# Reading a nanobody interface, swap by swap

The starting design is a nanobody that sits against the helices of a four helix bundle protein from Flavobacteriales.

Target sequence: MSSQIRRSSSSIPTNIAEGSGRNSDKEFNQFLNIALGSACETEYQLILSKDLGYISLDNFNELDKQINHIKSKIYNLKRALSDTL

Starting nanobody: QVQLAESGGGLVQAGGSLRLSCAASGRNYTTLIEGWFRQAPGKERDFVAGIIVDVGITYYADSVKGRFTITRDNYKNTLYLQMDSLKPEDTAVYYCKGFVRDLVTGRYFRVWGQGTLVTVSS

The two are predicted to dock like this:
């Protein structure tokens, strides 16, 4: 077996290694950024749907609460991913 | 300590399908993000697909969108990659990676599997 567990590179000279040695962390970070952007766009569409009368205020409030819960989780994951120690 | 083990690789003809599995073992951890990466000969490891485990949000590299599907069975702690319409350029060693929190210490860490070879013939 030639595969190995690979780690995030907090033990390499951090400023240089971060640009080259963290491509997989970079991809997770980009994933989280895209997910957060999608959640924000979804919330915008919910607000528009409520303002146009396509959903009730009660339905909007419930869905908006769920969206903000998801945004908070993504934000906390982004922070956790940045804290390598 | 958590360990990841990939399986399901093999030889398949172009246009065919494979399903990869990544079984997670160990105790006292929670998985936050999981993903599939691949490394073709002479190339760097590239992102393929990912999932935010708690909320089920998925994301795919452009090169695999519409052909690959990532899923997770949270009860079995197993990540899957369904690969359809395979092309020779999908030939690579496929790895799973987890971003994990140790429930005893509260610390975050990364874990990689050993890899499974997928070969797509002309």
């Amino acid at each position: 077996m030639s595969s190995q567990i690979r780690r995030s590179s907090s033990s390499i000279p951090t400023n240089i290694a971060e640009g080259s040695g963290r491509n997989s962390d970079k991809e997770f970070n980009q994933f989280l950024n895209i997910a957060l952007g999608s959640a924000c766009e979804t919330e915008y569409q919910l607000i528009l749907s409520k303002d146009l009368g396509y959903i009730s205020l009660d339905n909007f409030n419930e869905l908006d609460k769920q969206i903000n819960h998801i945004k908070s989780k993504i934000y906390n994951l982004k922070r956790a991913l940045s804290d390598t120690l | 300590q958590v360990q990841l083990a990939e399986s399901g690789g093999g030889l398949v003809q172009a246009g065919g399908s494979l399903r990869l599995s990544c079984a997670a073992s160990g105790r006292n951890y929670t998985t936050l993000i999981e993903g599939w990466f691949r490394q073709a000969p002479g190339k760097e490891r590239d992102f393929v697909a990912g999932i935010i485990v708690d909320v089920g949000i998925t994301y795919y590299a452009d090169s695999v969108k519409g052909r690959f599907t990532i899923t997770r069975d949270n009860y079995k702690n197993t990540l899957y990659l369904q690969m359809d319409s395979l092309k020779p350029e999908d030939t690579a060693v496929y790895y799973c990676k987890g971003f994990v929190r140790d429930l005893v210490t509260g610390r975050y860490f990364r874990v990689w599997g050993q890899g499974t070879l997928v070969t797509v013939s002309s």

Numbering runs sequentially along each chain, not by an antibody scheme. Every structure here is computed, and every verdict on binding comes from prediction rather than measurement.

The nanobody's Ile33, Phe37, Ile52 and Tyr59 cover a hydrophobic patch around target Phe28, Phe31 and Leu32. Its own Leu32, Phe99 and Tyr108 meet a second patch at target Leu77, Ala80 and Leu81. Salt bridges join binder Asp54 to target Lys73, and binder Lys97 and Arg110 to target Asp25.

Each round alters the parent, the best nanobody so far, and is compared with it.

## Round 1: T30S + I33L

What happens when CDR1 loses a methyl group at position 30 and takes leucine at 33?

Prediction: Affinity is higher in the model, and this design becomes the parent. Neither Thr30 nor Ser30 holds a steady contact. As the pose shifts, Leu33 keeps isoleucine's packing against target Phe28 and Leu32 but loses Phe31. Since the swaps arrive together, neither can claim the gain.

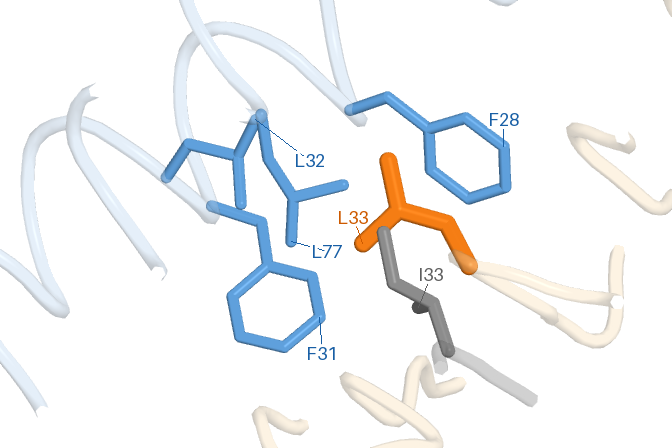
I33L beside target Phe28, Phe31, Leu32 and Leu77, with the old side chain gray, the new one orange and target residues blue. Here and below, any dashes link polar atoms that lie close in one sampled model; the description keeps to bonds found in a majority of the models.

## Round 2: V104I

Does one extra carbon in CDR3 matter?

Prediction: The swap is predicted to be neutral, so the parent stays. Neither valine nor isoleucine engages the target steadily. The pose moves and binder Phe47 gains a backbone hydrogen bond to target Glu27, with no apparent net benefit.

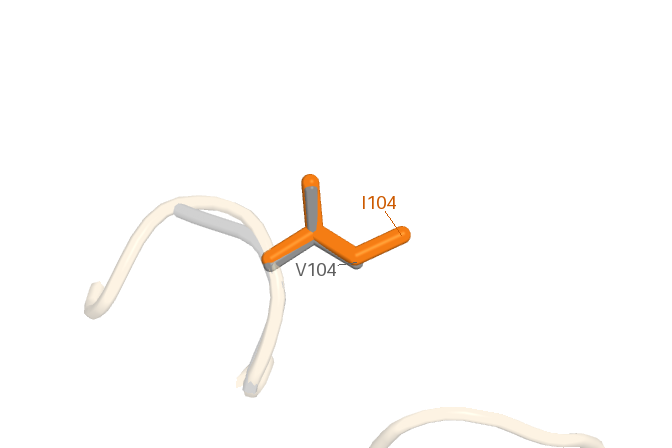
V104I, with the old binder laid onto the new pose and no target residue near enough to draw.

## Round 3: V100M

How does a long, flexible methionine compare with valine in CDR3?

Prediction: It outperforms the parent in silico and is carried forward. Position 100 has no lasting target contact before or after. In the shifted pose, however, binder Leu33 reaches target Phe31 and binder Arg110 packs against target Asp25, suggesting an indirect benefit.

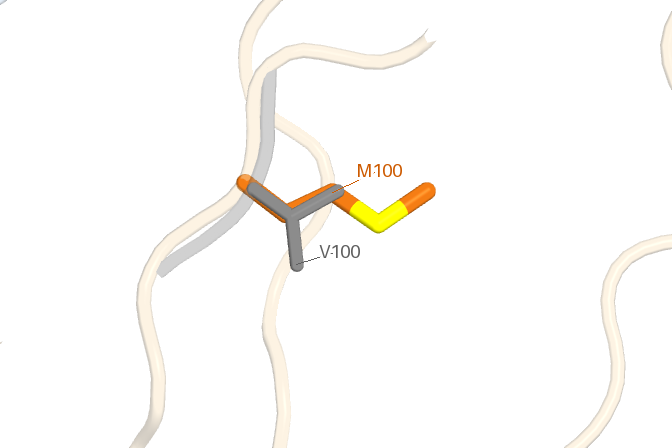
V100M, with the old binder overlaid on the new pose and no target residue within drawing range.

## Round 4: Y29F

What does removing a hydroxyl from CDR1 do?

Prediction: Predicted affinity is higher, and Phe29 joins the parent. Neither ring makes steady contact with the target, so the contacts leave this gain unexplained.

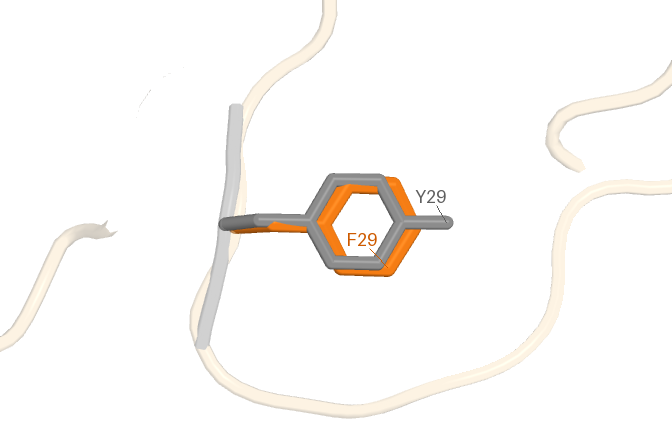
Y29F, with no target residue close enough to show.

## Round 5: F99M

Can methionine stand in for an aromatic ring in CDR3?

Prediction: The swap is predicted to be strongly deleterious and is dropped. Phe99 spans target Leu77, Ala80 and Leu81, whereas methionine keeps only Leu81 and picks up Phe28. The pose shifts, costing binder Phe47 its packing on target Glu27 and Phe28. A flat, rigid ring may hold a position that a flexible chain cannot.

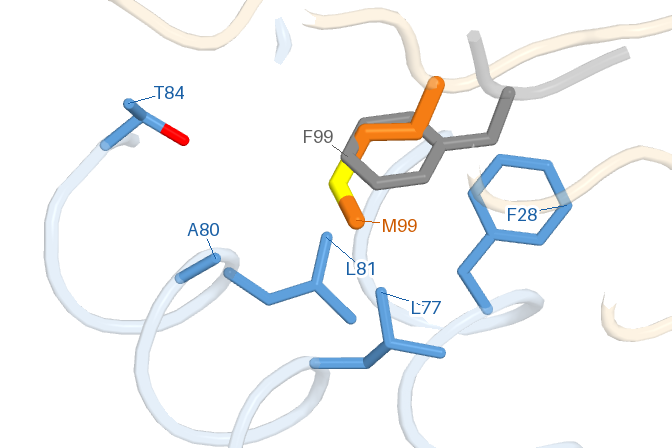
F99M among target Phe28, Leu77, Ala80, Leu81 and Thr84.

## Round 6: D54T + F99L

What about an uncharged threonine in CDR2, together with leucine in CDR3?

Prediction: Predicted affinity is much lower, and the parent stands. Thr54 gives up aspartate's salt bridge to target Lys73. Leu99 trades target Leu77, Ala80 and Leu81 for Phe28 alone as the pose shifts. Either loss could contribute.

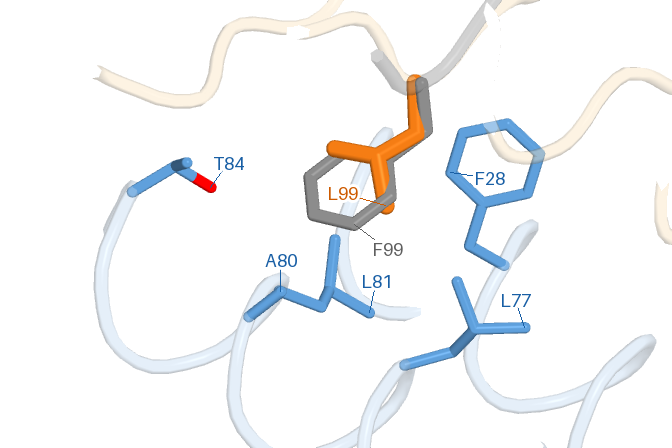
F99L with target Phe28, Leu77, Ala80, Leu81 and Thr84.

## Round 7: L32Y

How does tyrosine fare in place of the nanobody's CDR1 leucine?

Prediction: It underperforms badly in silico and is set aside. Binder Leu32 rests against target Leu77, while tyrosine finds no steady partner and the pose moves. The larger, more polar side chain probably fits this hydrophobic spot poorly.

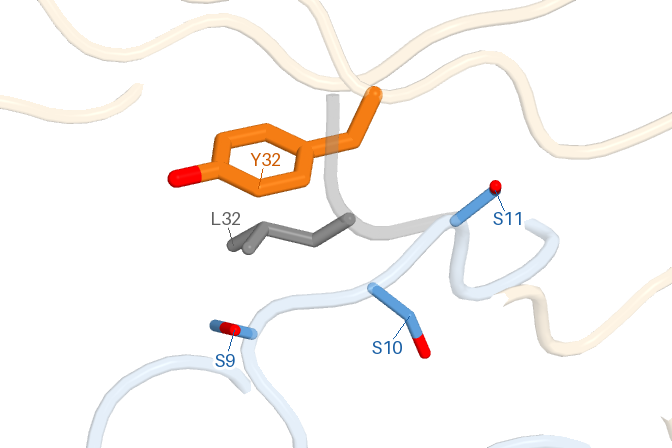
L32Y near target Ser9, Ser10 and Ser11, with the old binder laid onto the new pose.

## Round 8: G50H + V55N

What follows from placing two polar side chains in CDR2?

Prediction: The pair is predicted to be very harmful and is not kept. In the parent, Gly50 grazes target Phe31, and Val55 brushes target Ile70 and Lys73. The variant binds in a different modelled pose, with His50 against target Cys40 and Asn55 just reaching target Asn33. Histidine may need room that glycine left free, though the swaps cannot be separated.

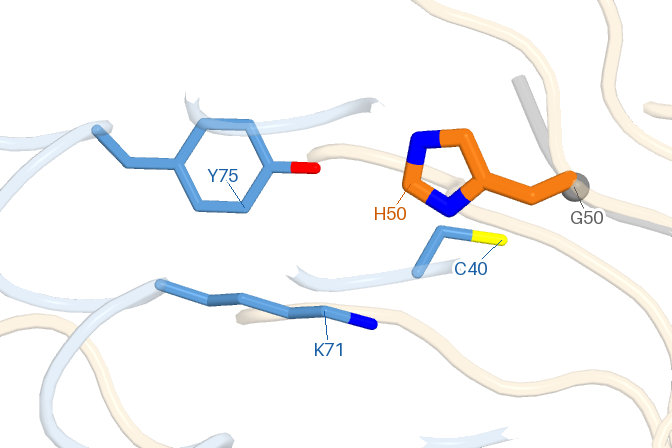
G50H with target Cys40, Lys71 and Tyr75, the old binder overlaid on the new pose.

## Round 9: D54E

Does the length of this CDR2 acid matter?

Prediction: The swap is predicted to be harmless but brings no gain, so Asp54 stays. Glutamate preserves both the packing and the salt bridge with target Lys73, whose flexible side chain can presumably meet either acid. Added packing by binder Leu33 and Val55 makes no evident difference.

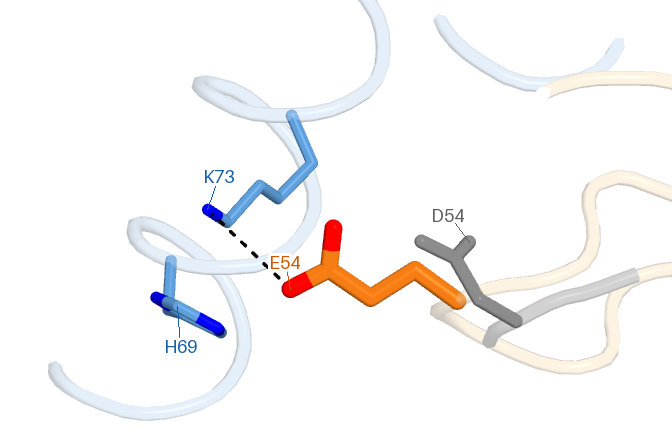
D54E beside target His69 and Lys73.

## Round 10: I52Y + D54E

What if that glutamate comes with a tyrosine two positions earlier?

Prediction: Modelled affinity is far lower, leaving the parent in place. Glu54 keeps its salt bridge. Ile52 sits on target Phe31 and Leu32, but tyrosine leaves them for target Lys73, Ile74 and Leu77, hydrogen bonding to the Lys73 backbone. With D54E neutral alone, I52Y is the likely cause: its new contacts seem not to replace the old ones.

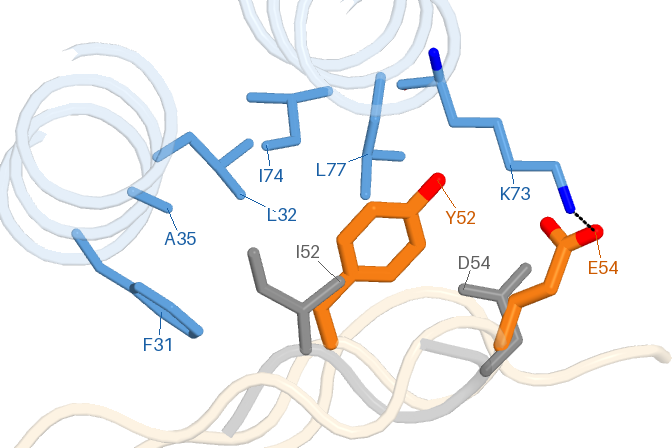
I52Y + D54E among target Phe31, Leu32, Ala35, Lys73, Ile74 and Leu77.

## Round 11: L33I

What does restoring the original CDR1 isoleucine do?

Prediction: This reversal is predicted to be strongly deleterious, so Leu33 remains. Isoleucine holds target Phe28 and Leu32 but misses Phe31, and in the shifted pose binder Phe99 loses target Leu77. The two side chains are isomers, which points to shape: isoleucine branches closer to the backbone.

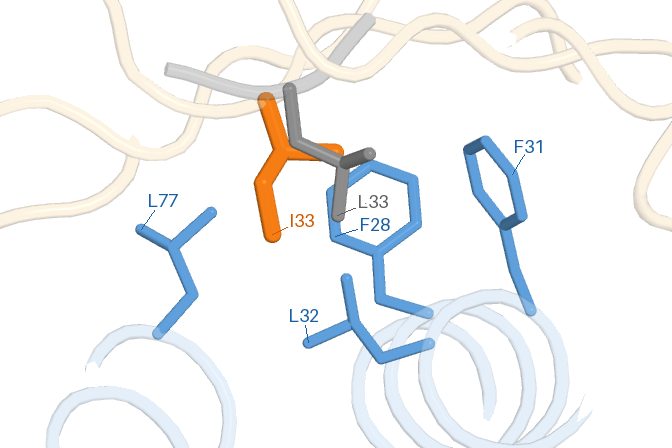
L33I beside target Phe28, Phe31, Leu32 and Leu77.

## Round 12: E34M + D54E

How does replacing a CDR1 acid with methionine combine with the longer CDR2 acid?

Prediction: The combination underperforms in silico and is discarded. Met34, like Glu34, only skims target Phe28, and Glu54 still pairs with target Lys73. Round 9 points to E34M as the cause, but the contacts do not show why.

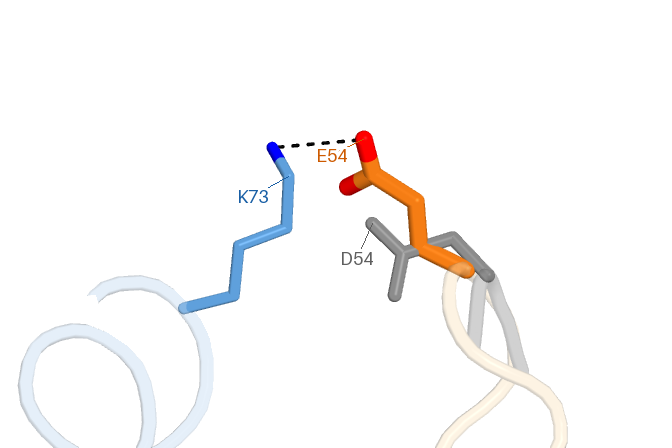
D54E next to target Lys73.

## Round 13: L33F + F99P

What happens with phenylalanine in CDR1 and proline in CDR3?

Prediction: Predicted affinity is much lower, and neither swap is kept. The parent's Leu33 and Phe99 serve the two hydrophobic patches, but the variant has no reliable pose to compare. Crowding at 33 and a shorter, backbone-constraining residue at 99 are both plausible causes.

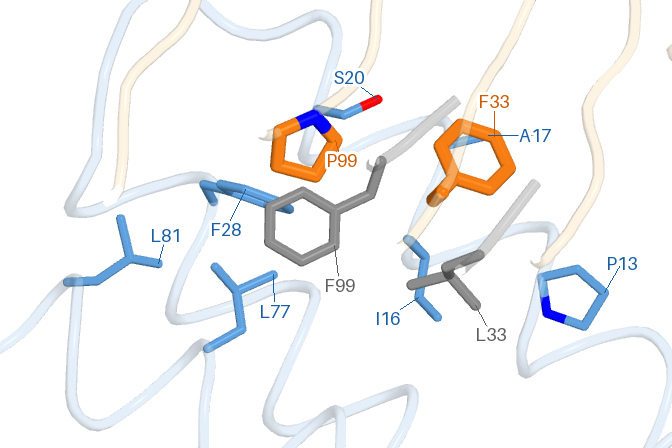
L33F + F99P with target Pro13, Ile16, Ala17, Ser20, Phe28, Leu77 and Leu81.

## Round 14: D54Y + Y108E

Can CDR2 trade an acid for tyrosine while CDR3 does the opposite?

Prediction: The exchange is predicted to be very harmful, and the parent is unchanged. It removes the charge that pairs with target Lys73 and the ring that lies on target Ala80 and Thr84. No trustworthy pose emerges, so the blame cannot be divided.

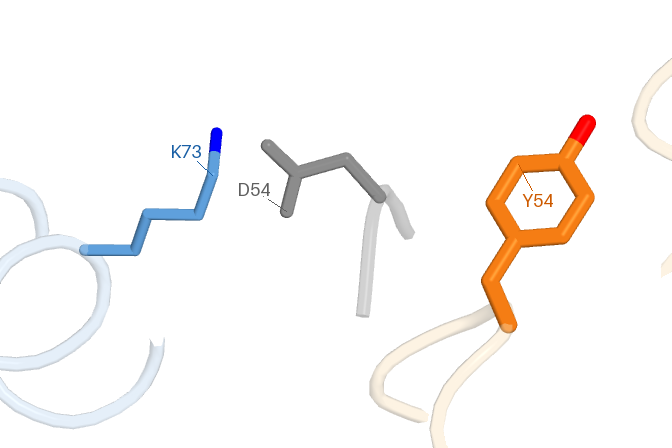
D54Y near target Lys73, with the variant laid onto the earlier design's pose.

## Round 15: F99L

What does leucine at this CDR3 position do by itself?

Prediction: Computed affinity is lower, so Phe99 stays. Leucine contacts target Phe28 and Leu81 but lets go of Leu77 and Ala80. As with methionine, the pose shifts and binder Phe47 loses packing. The larger drop in round 6 suggests that D54T carries a cost of its own.

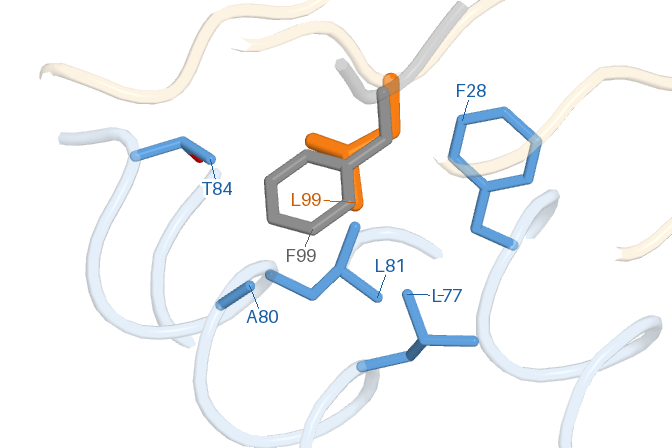
F99L amid target Phe28, Leu77, Ala80, Leu81 and Thr84.

## Round 16: F99Y

What if that ring is kept and given a hydroxyl?

Prediction: The variant falls far short of the parent in silico and is dropped. Tyr99 hydrogen bonds to the backbone of target Ala80 and Leu81, but retains packing only on Leu81. Binder Arg110 also loses its bond to the target's Thr84 backbone. Aromatic character alone seems insufficient, since the ring no longer covers the patch.

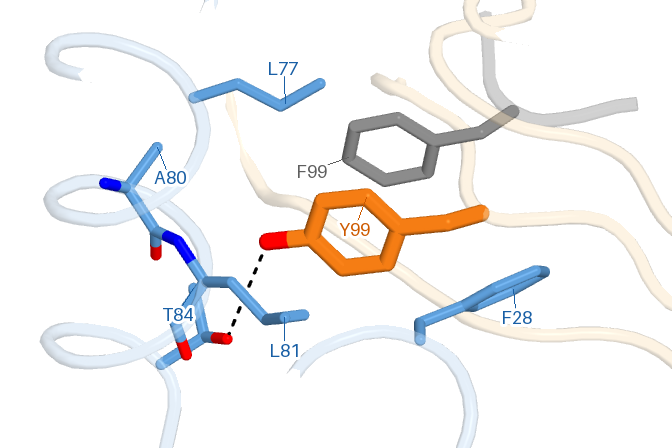
F99Y with target Phe28, Leu77, Ala80, Leu81 and Thr84.

## Round 17: L33V

How does a smaller hydrophobic residue do at this CDR1 position?

Prediction: The swap is predicted to be deleterious and is not adopted. Valine keeps target Phe28 and Phe31 but loses target Leu32. Binder Phe99 again leaves target Leu77, as it does with Ile33, hinting that leucine helps seat both patches together.

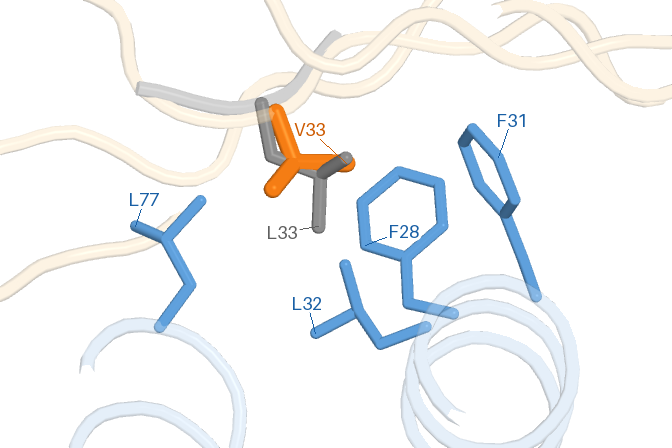
L33V beside target Phe28, Phe31, Leu32 and Leu77.

## Round 18: R110E

What does reversing a CDR3 charge do?

Prediction: Predicted affinity is far lower, so arginine stays. Arg110 forms a salt bridge with target Asp25 and hydrogen bonds to target Leu81 and Thr84. Glutamate cannot donate those bonds and would probably repel Asp25, though the variant yields no dependable pose to confirm this.

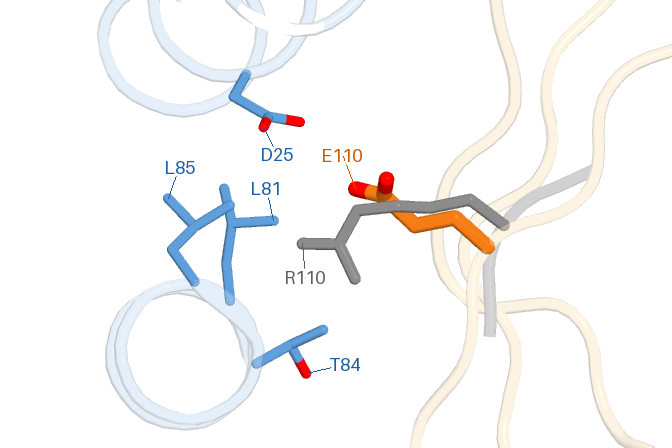
R110E with target Asp25, Leu81, Thr84 and Leu85.

## The resulting design

The best design is the parent from round 4, carrying Y29F + T30S + I33L + V100M. Its predicted affinity is far higher than the starting design's, and its interface is modelled with confidence.

Final nanobody: QVQLAESGGGLVQAGGSLRLSCAASGRNFSTLLEGWFRQAPGKERDFVAGIIVDVGITYYADSVKGRFTITRDNYKNTLYLQMDSLKPEDTAVYYCKGFMRDLVTGRYFRVWGQGTLVTVSS

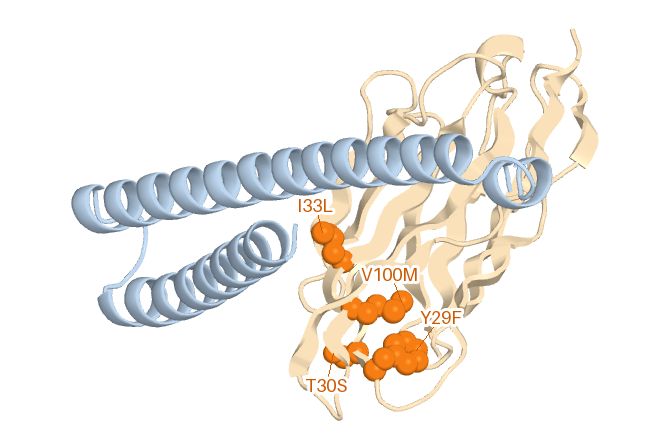
The whole final complex, with the target pale blue, the binder pale orange and side chains that differ from the start as orange spheres.

## What this target wants

The predictions favor well-fitted hydrophobic side chains on both patches. Target Phe28, Phe31 and Leu32 suit leucine at binder position 33 and isoleucine at 52, supported by the untested Phe37, Phe47 and Tyr59. Target Leu77, Ala80 and Leu81 suit phenylalanine at binder position 99, flanked by the binder's Leu32 and Tyr108.

Around these patches, they favor complementary charge: either acid at binder position 54 for target Lys73, and arginine at 110, alongside Lys97, for target Asp25. Binder Phe29 and Met100 also help in the model, without steady target contacts.

The predictions argue against tyrosine at binder positions 32, 52 and 99, smaller or more flexible replacements for Phe99, isoleucine or valine at 33, and an acid at 110. Bulk at 50 and methionine at 34 are suspect, though neither is tested alone. Here, a new hydrogen bond does not appear to repay the loss of established hydrophobic packing.